The starting design was a 64-residue minibinder modelled against a PEP-CTERM sorting domain-containing protein from Deefgea. The structures and binding effects described here all come from prediction, so they are presumably reasonable guesses, but none was measured.

Target sequence: MTEMKKTLLALALCASAGASNAAFTTVYSDVTSHWSDNSFVLELNNLPTTGLVNLGFDLNIIGSWDGNNGWGPDRFNVKVNDSLVFSEVFDHFGADTSFHPVAGSVIQQGSGWGTSIYNMSIQPTFQNLLVTGGKLKVEWFANGPIWQGGSDESFAVSNISVAVAPVPEPETYALMGLGLVGLLAARRRKHK

Starting design: MKRRFRELELPVMFAGLLIIFRRRRPYREDDDEDEDARRFRRQFELPPGARRWPVRVRDIEEDD

Structure prediction before any mutation:
């Protein structure tokens, strides 16, 4: 039960209009931990219409995650704006973990009923993500053929950060802009 | 096979940024909706000037 733990939101609204390709500006920072045995979603709206995103977080794989057995494998997944960008098996009892983190990013290696902790902020998977529509939705979730959650297996995401940079298009922005407008117009016709 | 979940959603506005926190967990018939909402809301300590809306609670069925 995590109701006593409070999430401290450290929000920095970026007014760095005109900062192109040179720097990312942090727009969301959360130094706490968010536990879940199913899914947790962070959705940021009213972002710049188009930009690159660096998503940072620590991943905690908690408890008896199984690899290949009659009841596995247990997978941890991340969707960014409904696109699955990360999906890996974690195995605390055998050798079936499919995640190969960047060197130096294993904060803690757990086994059995323990907890593994990974610095996901330095994995290339979550860097320079192209985001359109002024919206970033991140869904962290666990599943498997018989995933039940609860006290047996769960996850937490902590130290969540989001940084944004404008899309660099100095030489061909006219052509890219026309293509993007066409895509956005098509999406607006199908969505609210 | 249908699975039931409770989804808790907390919308927050701060400095022009709309932030939505959403958590889904397996449904339990004994869980009190208002208590779950208060528990979820208390997990977030917001900076001064943040506006938050009441937690929305939804019970969802999914085939998977």
């Amino acid at each position: 039960m995590t109701e006593m733990k409070k999430t401290l939101l450290a929000l920095a609204l970026c007014a760095s209009a005109g900062a192109s390709n040179a720097a990312f500006t942090t727009v969301y920072s959360d130094v706490t931990s968010h536990w879940s045995d199913n899914s947790f979603v962070l959705e940021l709206n009213n972002l710049p219409t188009t930009g690159l995103v660096n998503l940072g977080f620590d991943l905690n794989i908690i408890g008896s995650w199984d690899g290949n057995n009659g009841w596995g494998p247990d997978r941890f997944n991340v969707k960014v704006n409904d696109s699955l960008v990360f999906s890996e098996v974690f195995d605390h009892f055998g050798a079936d973990t499919s995640f190969h983190p960047v060197a130096g990013s294993v904060i803690q290696q757990g086994s059995g009923w323990g907890t593994s902790i990974y610095n996901m902020s330095i994995q290339p998977t979550f860097q320079n993500l192209l985001v359109t529509g002024g919206k970033l939705k991140v869904e962290w979730f666990a599943n498997g053929p018989i995933w039940q959650g609860g006290s047996d297996e769960s996850f937490a995401v902590s130290n969540i950060s989001v940084a944004v940079a404008p899309v660099p298009e100095p030489e061909t922005y006219a052509l890219m802009g026309l293509g993007l407008v066409g895509l956005l117009a098509a999406r607006r016709r199908k969505h609210k | 096979m249908k699975r039931r979940f409770r989804e808790l959603e907390l919308p927050v506005m701060f400095a022009g940024l709309l932030i939505i926190f959403r958590r889904r967990r397996p449904y339990r018939e004994d869980d009190d909706e208002d208590e779950d909402a208060r528990r979820f809301r208390r997990q977030f300590e917001l900076p001064p000037g943040a506006r938050r809306w009441p937690v929305r609670v939804r019970d969802i069925e999914e085939d998977d």

The binder laid its second strand alongside a target strand, with backbone hydrogen bonds running from binder Leu18, Ile20, Arg22 and Arg24 to target Asn45, Glu43, Val41 and Ser39, respectively. Between these rungs, binder Leu17, Ile19 and Phe21 rested on a hydrophobic patch that included target Tyr28, Phe40, Leu42, Leu44 and Leu47. Other parts of the binder touched the target's N-terminal stretch, from Thr7 to Leu13.

Each round mutated the best design so far, called the reference, and compared the variant with it.

## Round 1: Leu46Phe

By the model's reckoning, the Leu46Phe variant was about as good a binder as the reference. Leu46, in a binder loop, had packed against target Leu9, whereas the larger phenylalanine found no lasting partner. That hydrophobic contact apparently contributed little, and the starting design remained the reference.

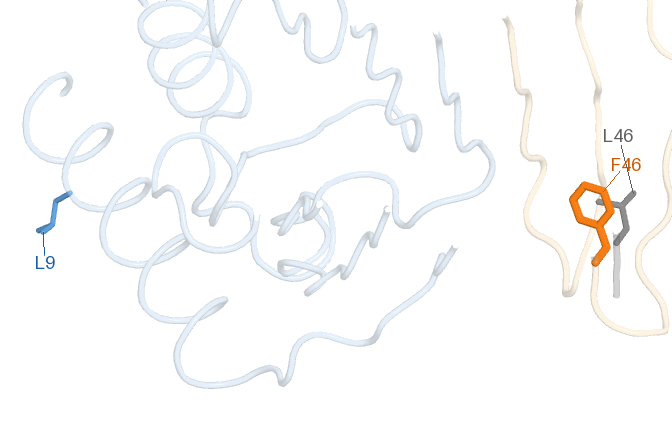
Leu46Phe near target Leu9, with the old side chain in gray, the new one in orange and target residues in blue. Throughout, dashed lines are the polar contacts of just the one model drawn; the text counts only contacts that most of the models share.

## Round 2: Ala15Pro

Once Ala15Pro was introduced, predicted binding became far weaker. Ala15 sat against target Leu13 in the loop leading into the binder's second strand, and with proline there the model could no longer place the binder reliably. Proline restricts the backbone and lacks an amide hydrogen, so it may have distorted the approach to the strand. The mutation was dropped.

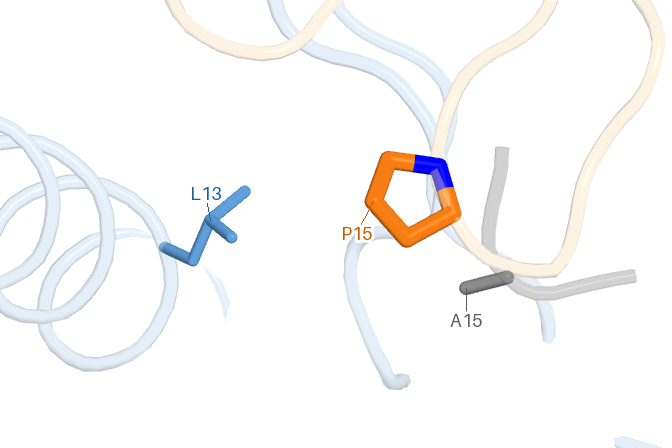
Ala15Pro beside target Leu13.

## Round 3: Phe5Leu/Ala15Leu/Arg42Tyr

The computed effect of Phe5Leu/Ala15Leu/Arg42Tyr on binding was strongly unfavorable. In the reference, Phe5 on the binder's first strand packed against target Asn38, Ala15 met target Leu13, and Arg42 in the helix only grazed target Lys6. The variant had no convincing bound arrangement and was discarded. This round alone could not separate the loss of an aromatic ring from the added loop bulk or the lost charge.

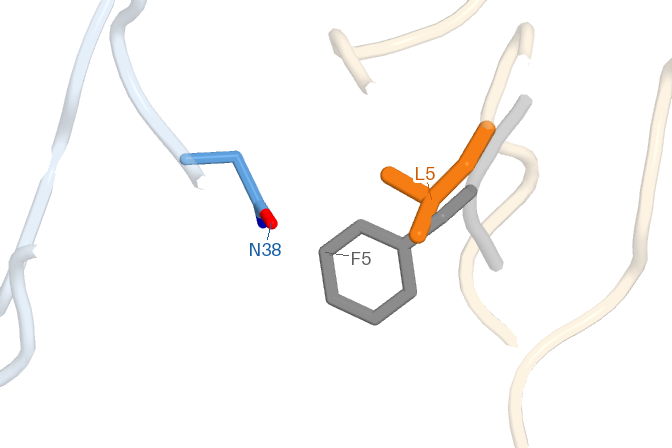
Phe5Leu next to target Asn38.

## Round 4: Ala15Leu/Leu18Trp/Arg22Ala

Ala15Leu/Leu18Trp/Arg22Ala yielded a binder expected to grip the target much less firmly than the reference. Besides enlarging the loop residue next to target Leu13, it changed two rungs of the paired strand. Binder Leu18 had packed on target Asn45, while Arg22 had lain across target Val41 and formed a salt bridge with Glu43.

Alanine cannot make that bridge, and tryptophan is much bulkier than leucine, but no single mutation could be blamed. The model found no dependable pose, and the set was dropped.

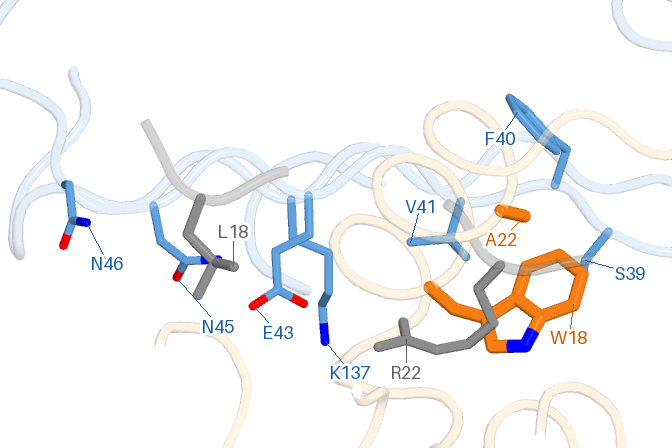
Leu18Trp and Arg22Ala overlaid on the earlier pose, near target Val41, Glu43 and Asn45.

## Round 5: Arg22Tyr

For the Arg22Tyr variant, predicted binding deteriorated sharply. Arginine suited this spot on the binder's strand in two ways: its long stem covered target Val41, and its positive tip paired with target Glu43. Tyrosine offers a packing surface but no charge, and the variant's placement became uncertain. Losing the salt bridge is a plausible cause that would also fit the earlier alanine variant. Arg22 stayed.

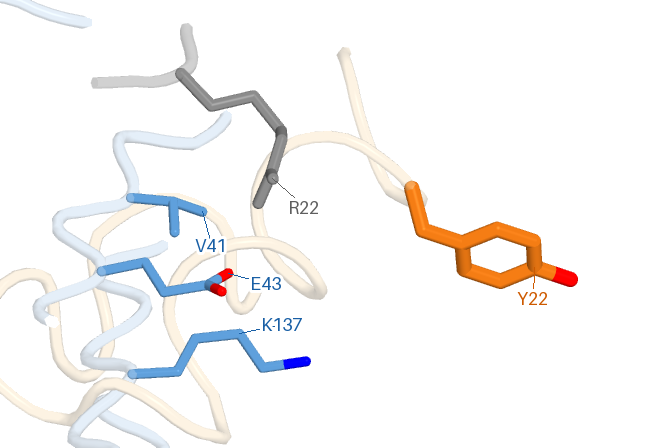
Arg22Tyr overlaid on the earlier pose, with target Val41, Glu43 and Lys137.

## Round 6: Pro26His

Per the model, Pro26His probably lowered affinity by a wide margin. Pro26, at the far end of the binder's second strand, only brushed target Asp37 and Gln148, yet the histidine variant had no well-defined pose. Such light contacts do not explain the loss, although proline's rigidity may have helped shape the strand's end. The proline was retained.

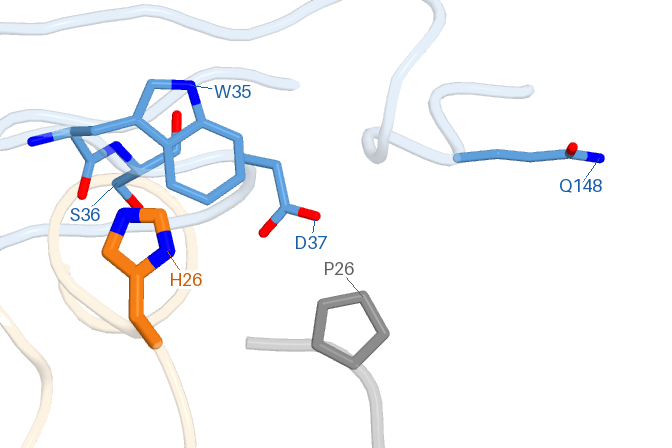
Pro26His overlaid on the earlier pose, near target Asp37 and Gln148.

## Round 7: Leu18Ser

The model judged the Leu18Ser variant a far weaker binder than the reference. Binder Leu18 had met target Asn45 through both backbone hydrogen bonding and side-chain packing. Serine could in principle keep the backbone pairing, but no reliable complex emerged. Its side chain may simply have been too short to cover the asparagine, and it was rejected.

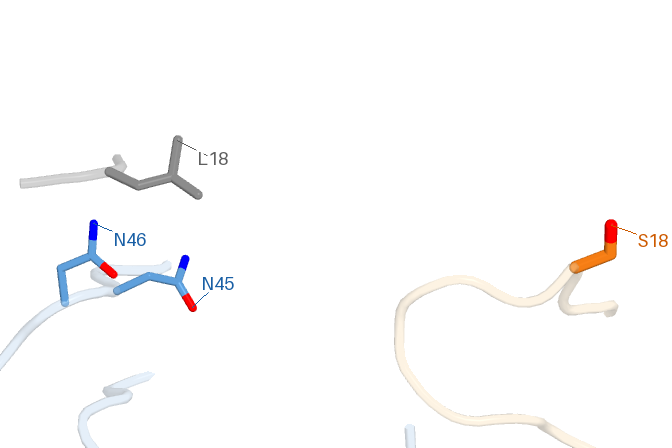
Leu18Ser overlaid on the earlier pose, beside target Asn45 and Asn46.

## Round 8: Phe5Leu

With Phe5Leu introduced alone, the binder was predicted to become much weaker. The phenylalanine ring had packed on target Asn38, and with leucine the model could not settle on a pose. A flat ring can lie against an asparagine's planar amide, which a branched aliphatic group may do less well. This mutation was therefore sufficient to account for round 3, though its partners there were not cleared. The reference was unchanged.

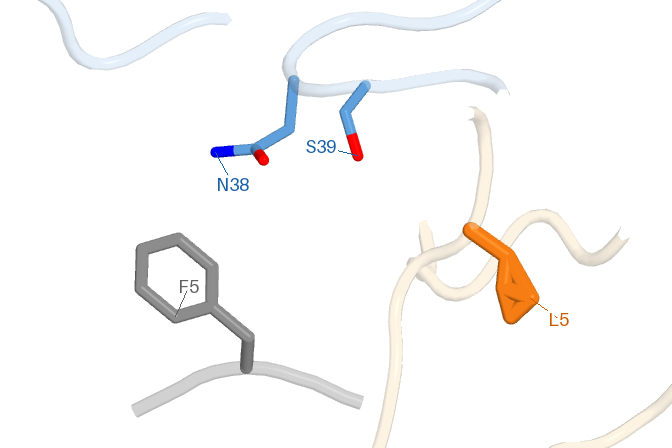
Phe5Leu overlaid on the earlier pose, with target Asn38 and Ser39.

## Round 9: Leu18Glu

The predicted effect of Leu18Glu on binding was favorable. Binder Glu18 kept the backbone pairing and the packing that leucine had with target Asn45, and added a side-chain hydrogen bond to it. Glutamate seems to combine the reach that serine lacked with a polar tip that leucine lacked. This variant became the reference.

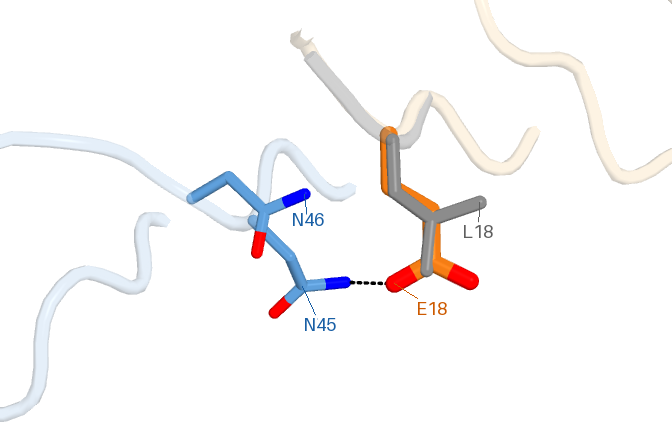
Leu18Glu alongside target Asn45 and Asn46.

## Round 10: Arg52Val

Arg52Val gave a binder that, in the model, held the target more firmly than the reference. Position 52 lay on the binder's third strand, and neither residue made a persistent contact with the target, so the contacts do not explain the gain. Valine favors strands and might have steadied the binder's own sheet. It was carried forward along with Glu18.

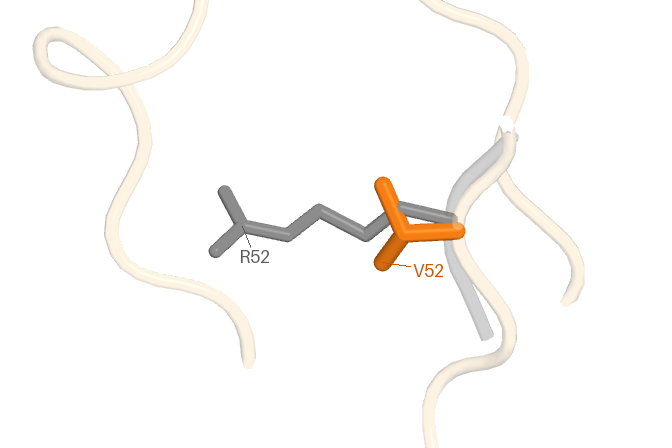
Arg52Val with the old binder laid onto the new pose, and no target residue close enough to be drawn.

## Round 11: Arg23Glu

For the Arg23Glu variant, modelled binding stayed roughly the same. Arg23, on the binder's paired strand, had hydrogen-bonded to the backbone of target Trp35 and packed on Ser36. Glutamate only skimmed target Trp35 and Ser39, and the binder shifted its seat. Tolerance of a charge reversal suggests that this arginine mattered less than its neighbor Arg22. With no gain, the mutation was not kept.

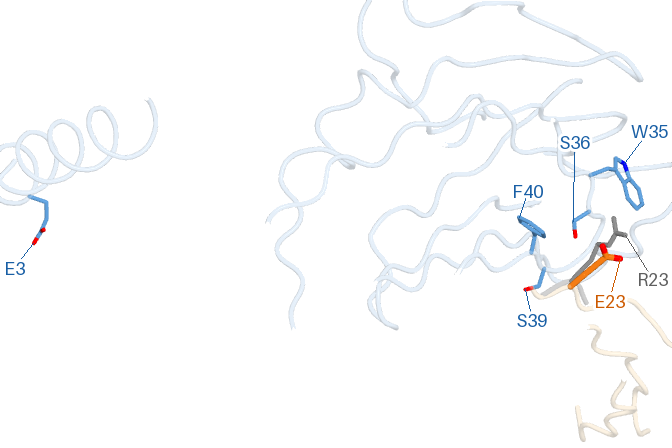
Arg23Glu near target Trp35, Ser36 and Ser39.

## Round 12: Arg39Asn

According to the model, Arg39Asn probably left affinity much as it was. This position in the binder's helix had no stable target contact with either side chain, so there was little for the shorter, neutral asparagine to disturb. The reference stood.

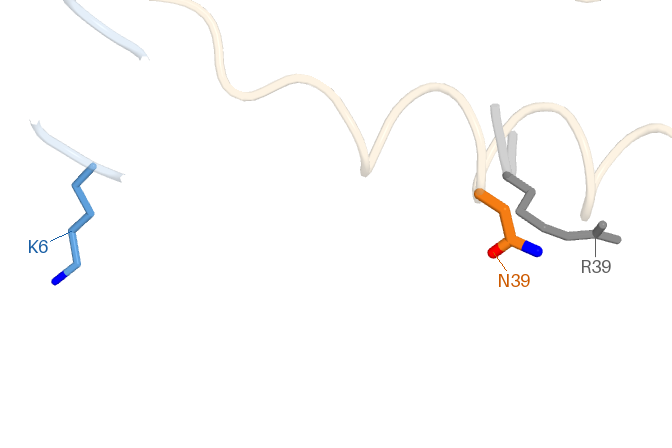
Arg39Asn with target Lys6.

## Round 13: Phe5Gln

The Phe5Gln variant was computed to bind about as well as the reference. Binder Gln5 replaced the ring's packing on target Asn38 with a hydrogen bond, and the pose moved. Position 5 thus did not strictly need an aromatic residue. Glutamine and phenylalanine both end in flat groups able to engage an amide, which may be what leucine lacked. The mutation was not adopted.

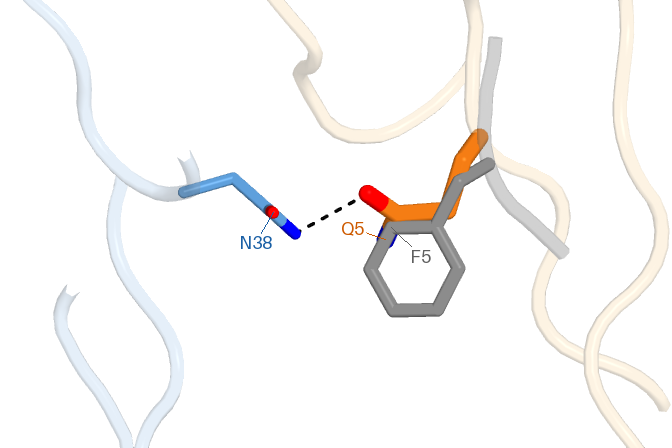
Phe5Gln beside target Asn38.

## Round 14: Arg3Gln/Leu17Asp/Ile20Val

After Arg3Gln/Leu17Asp/Ile20Val was introduced, expected binding became far weaker. Arg3, on the binder's first strand, had made only glancing contact with target Trp147 and Gln148. Binder Leu17 had nestled against target Leu44 and Leu47, and Ile20 had paired with and packed on target Glu43.

The variant lacked a trustworthy pose and was dropped. Putting a charged aspartate against leucines is the most obvious chemical mismatch, but its effect was not isolated.

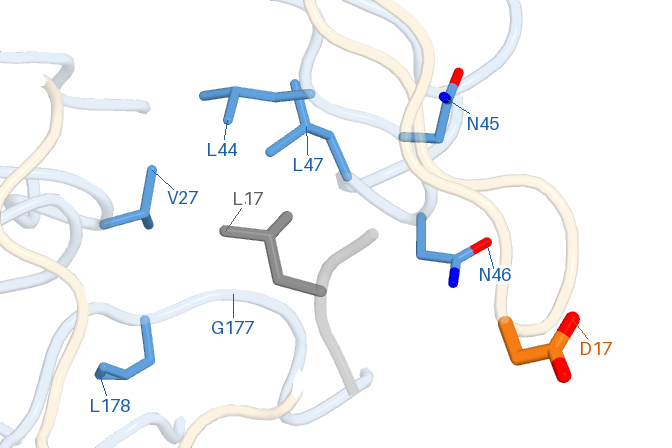
Leu17Asp overlaid on the earlier pose, near target Val27, Leu44 and Leu47.

## Round 15: Arg3Trp/Leu17Val/Phe44Leu

Arg3Trp/Leu17Val/Phe44Leu had a strongly unfavorable effect on predicted binding. The pose shifted, and binder Trp3 lost the faint contacts arginine had with target Trp147 and Gln148. Val17 still packed on target Leu47 but no longer on Leu44. In a binder loop, Leu44 brushed target Thr32 and His34, where Phe44 had brushed His34.

Together with round 14, this hints that position 17 needs both hydrophobicity and reach. However, both variants also replaced Arg3, so the cause remained open. None of these mutations was kept.

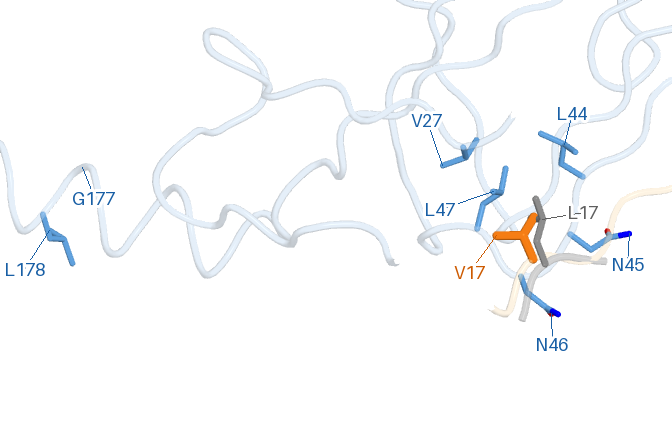
Leu17Val with target Val27, Leu44 and Leu47.

## Round 16: Phe5Tyr/Asp36Ser/Leu46Phe

Phe5Tyr/Asp36Ser/Leu46Phe produced a binder predicted to grip the target more firmly than the reference. Binder Tyr5 preserved the ring packing on target Asn38. Position 36 in the helix had no regular target contact before or after, and Phe46 gave up leucine's slight touch on target Leu11.

The new contacts appeared at unmutated positions. Binder Arg24 gained a backbone hydrogen bond to target Ser36, while Arg25 packed on target Trp35 and formed a salt bridge with Asp37. That end of the strand may have become better seated, though no one mutation can take the credit, and Leu46Phe alone had been neutral in the starting design. The whole set entered the reference.

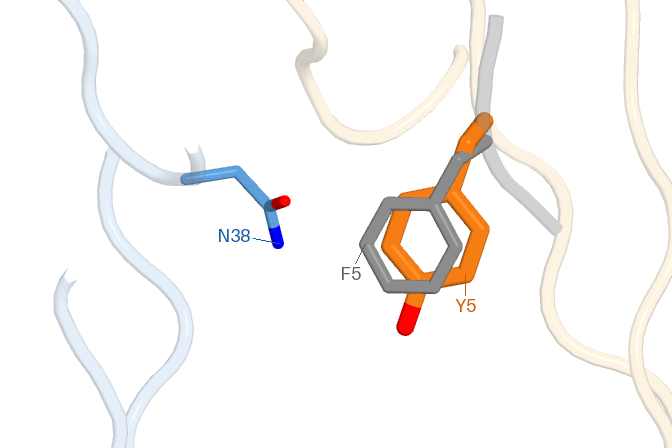
Phe5Tyr against target Asn38.

## Round 17: Ile19Arg

For the Ile19Arg variant, binding was expected to deteriorate greatly. Ile19, within the binder's paired strand, had packed against target Tyr28 and Leu44, and with arginine the model found no credible placement. A long, charged side chain probably could not fit this hydrophobic patch as the compact, strand-favoring isoleucine did. The mutation was rejected.

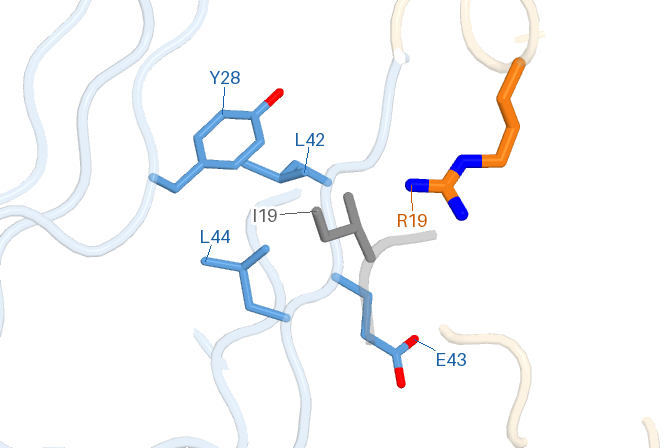
Ile19Arg overlaid on the earlier pose, near target Tyr28, Leu42 and Leu44.

## The resulting design

The best design was the round 16 variant, carrying Phe5Tyr/Leu18Glu/Asp36Ser/Leu46Phe/Arg52Val. It was predicted to bind far better than the starting design, and the model was confident in its interface.

Final design: MKRRYRELELPVMFAGLEIIFRRRRPYREDDDEDESARRFRRQFEFPPGARVWPVRVRDIEEDD

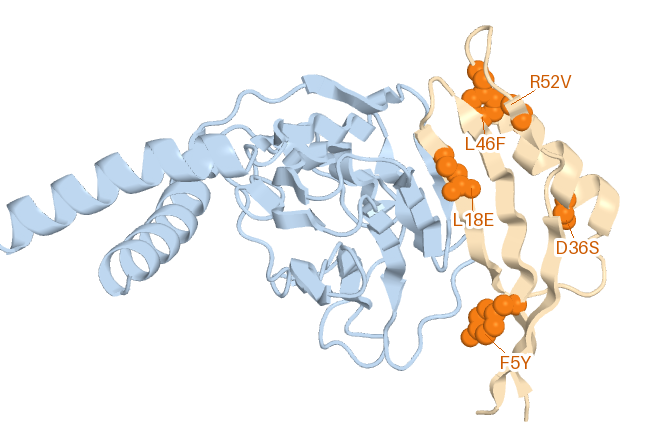
The whole final complex, with the target in pale blue, the binder in pale orange and the side chains that differ from the start as orange spheres.

## What this target wants

The predictions favor a binder strand paired with target Ser39 through Asn45, with different chemistry on its two faces. On one face, hydrophobic binder residues Leu17, Ile19 and Phe21 cover target Tyr28, Phe40, Leu42, Leu44 and Leu47. On the other, Glu18 reaches and hydrogen-bonds to target Asn45, Ile20 packs on Glu43, and Arg22 covers Val41 while pairing with Glu43's charge.

Near target Asn38, the model accepts an aromatic ring or a glutamine at binder position 5. Binder Arg24 and Arg25 extend the interface along target Trp35 to Ser39, including a salt bridge to Asp37. The early contacts with the target's N-terminal stretch appear dispensable, as they had faded from the final interface.

The predictions argue against charge at binder position 19 and, less certainly, against a charged or shortened residue at 17. They also disfavor leucine at 5, proline at 15, serine at 18, tyrosine in place of Arg22 and histidine in place of Pro26.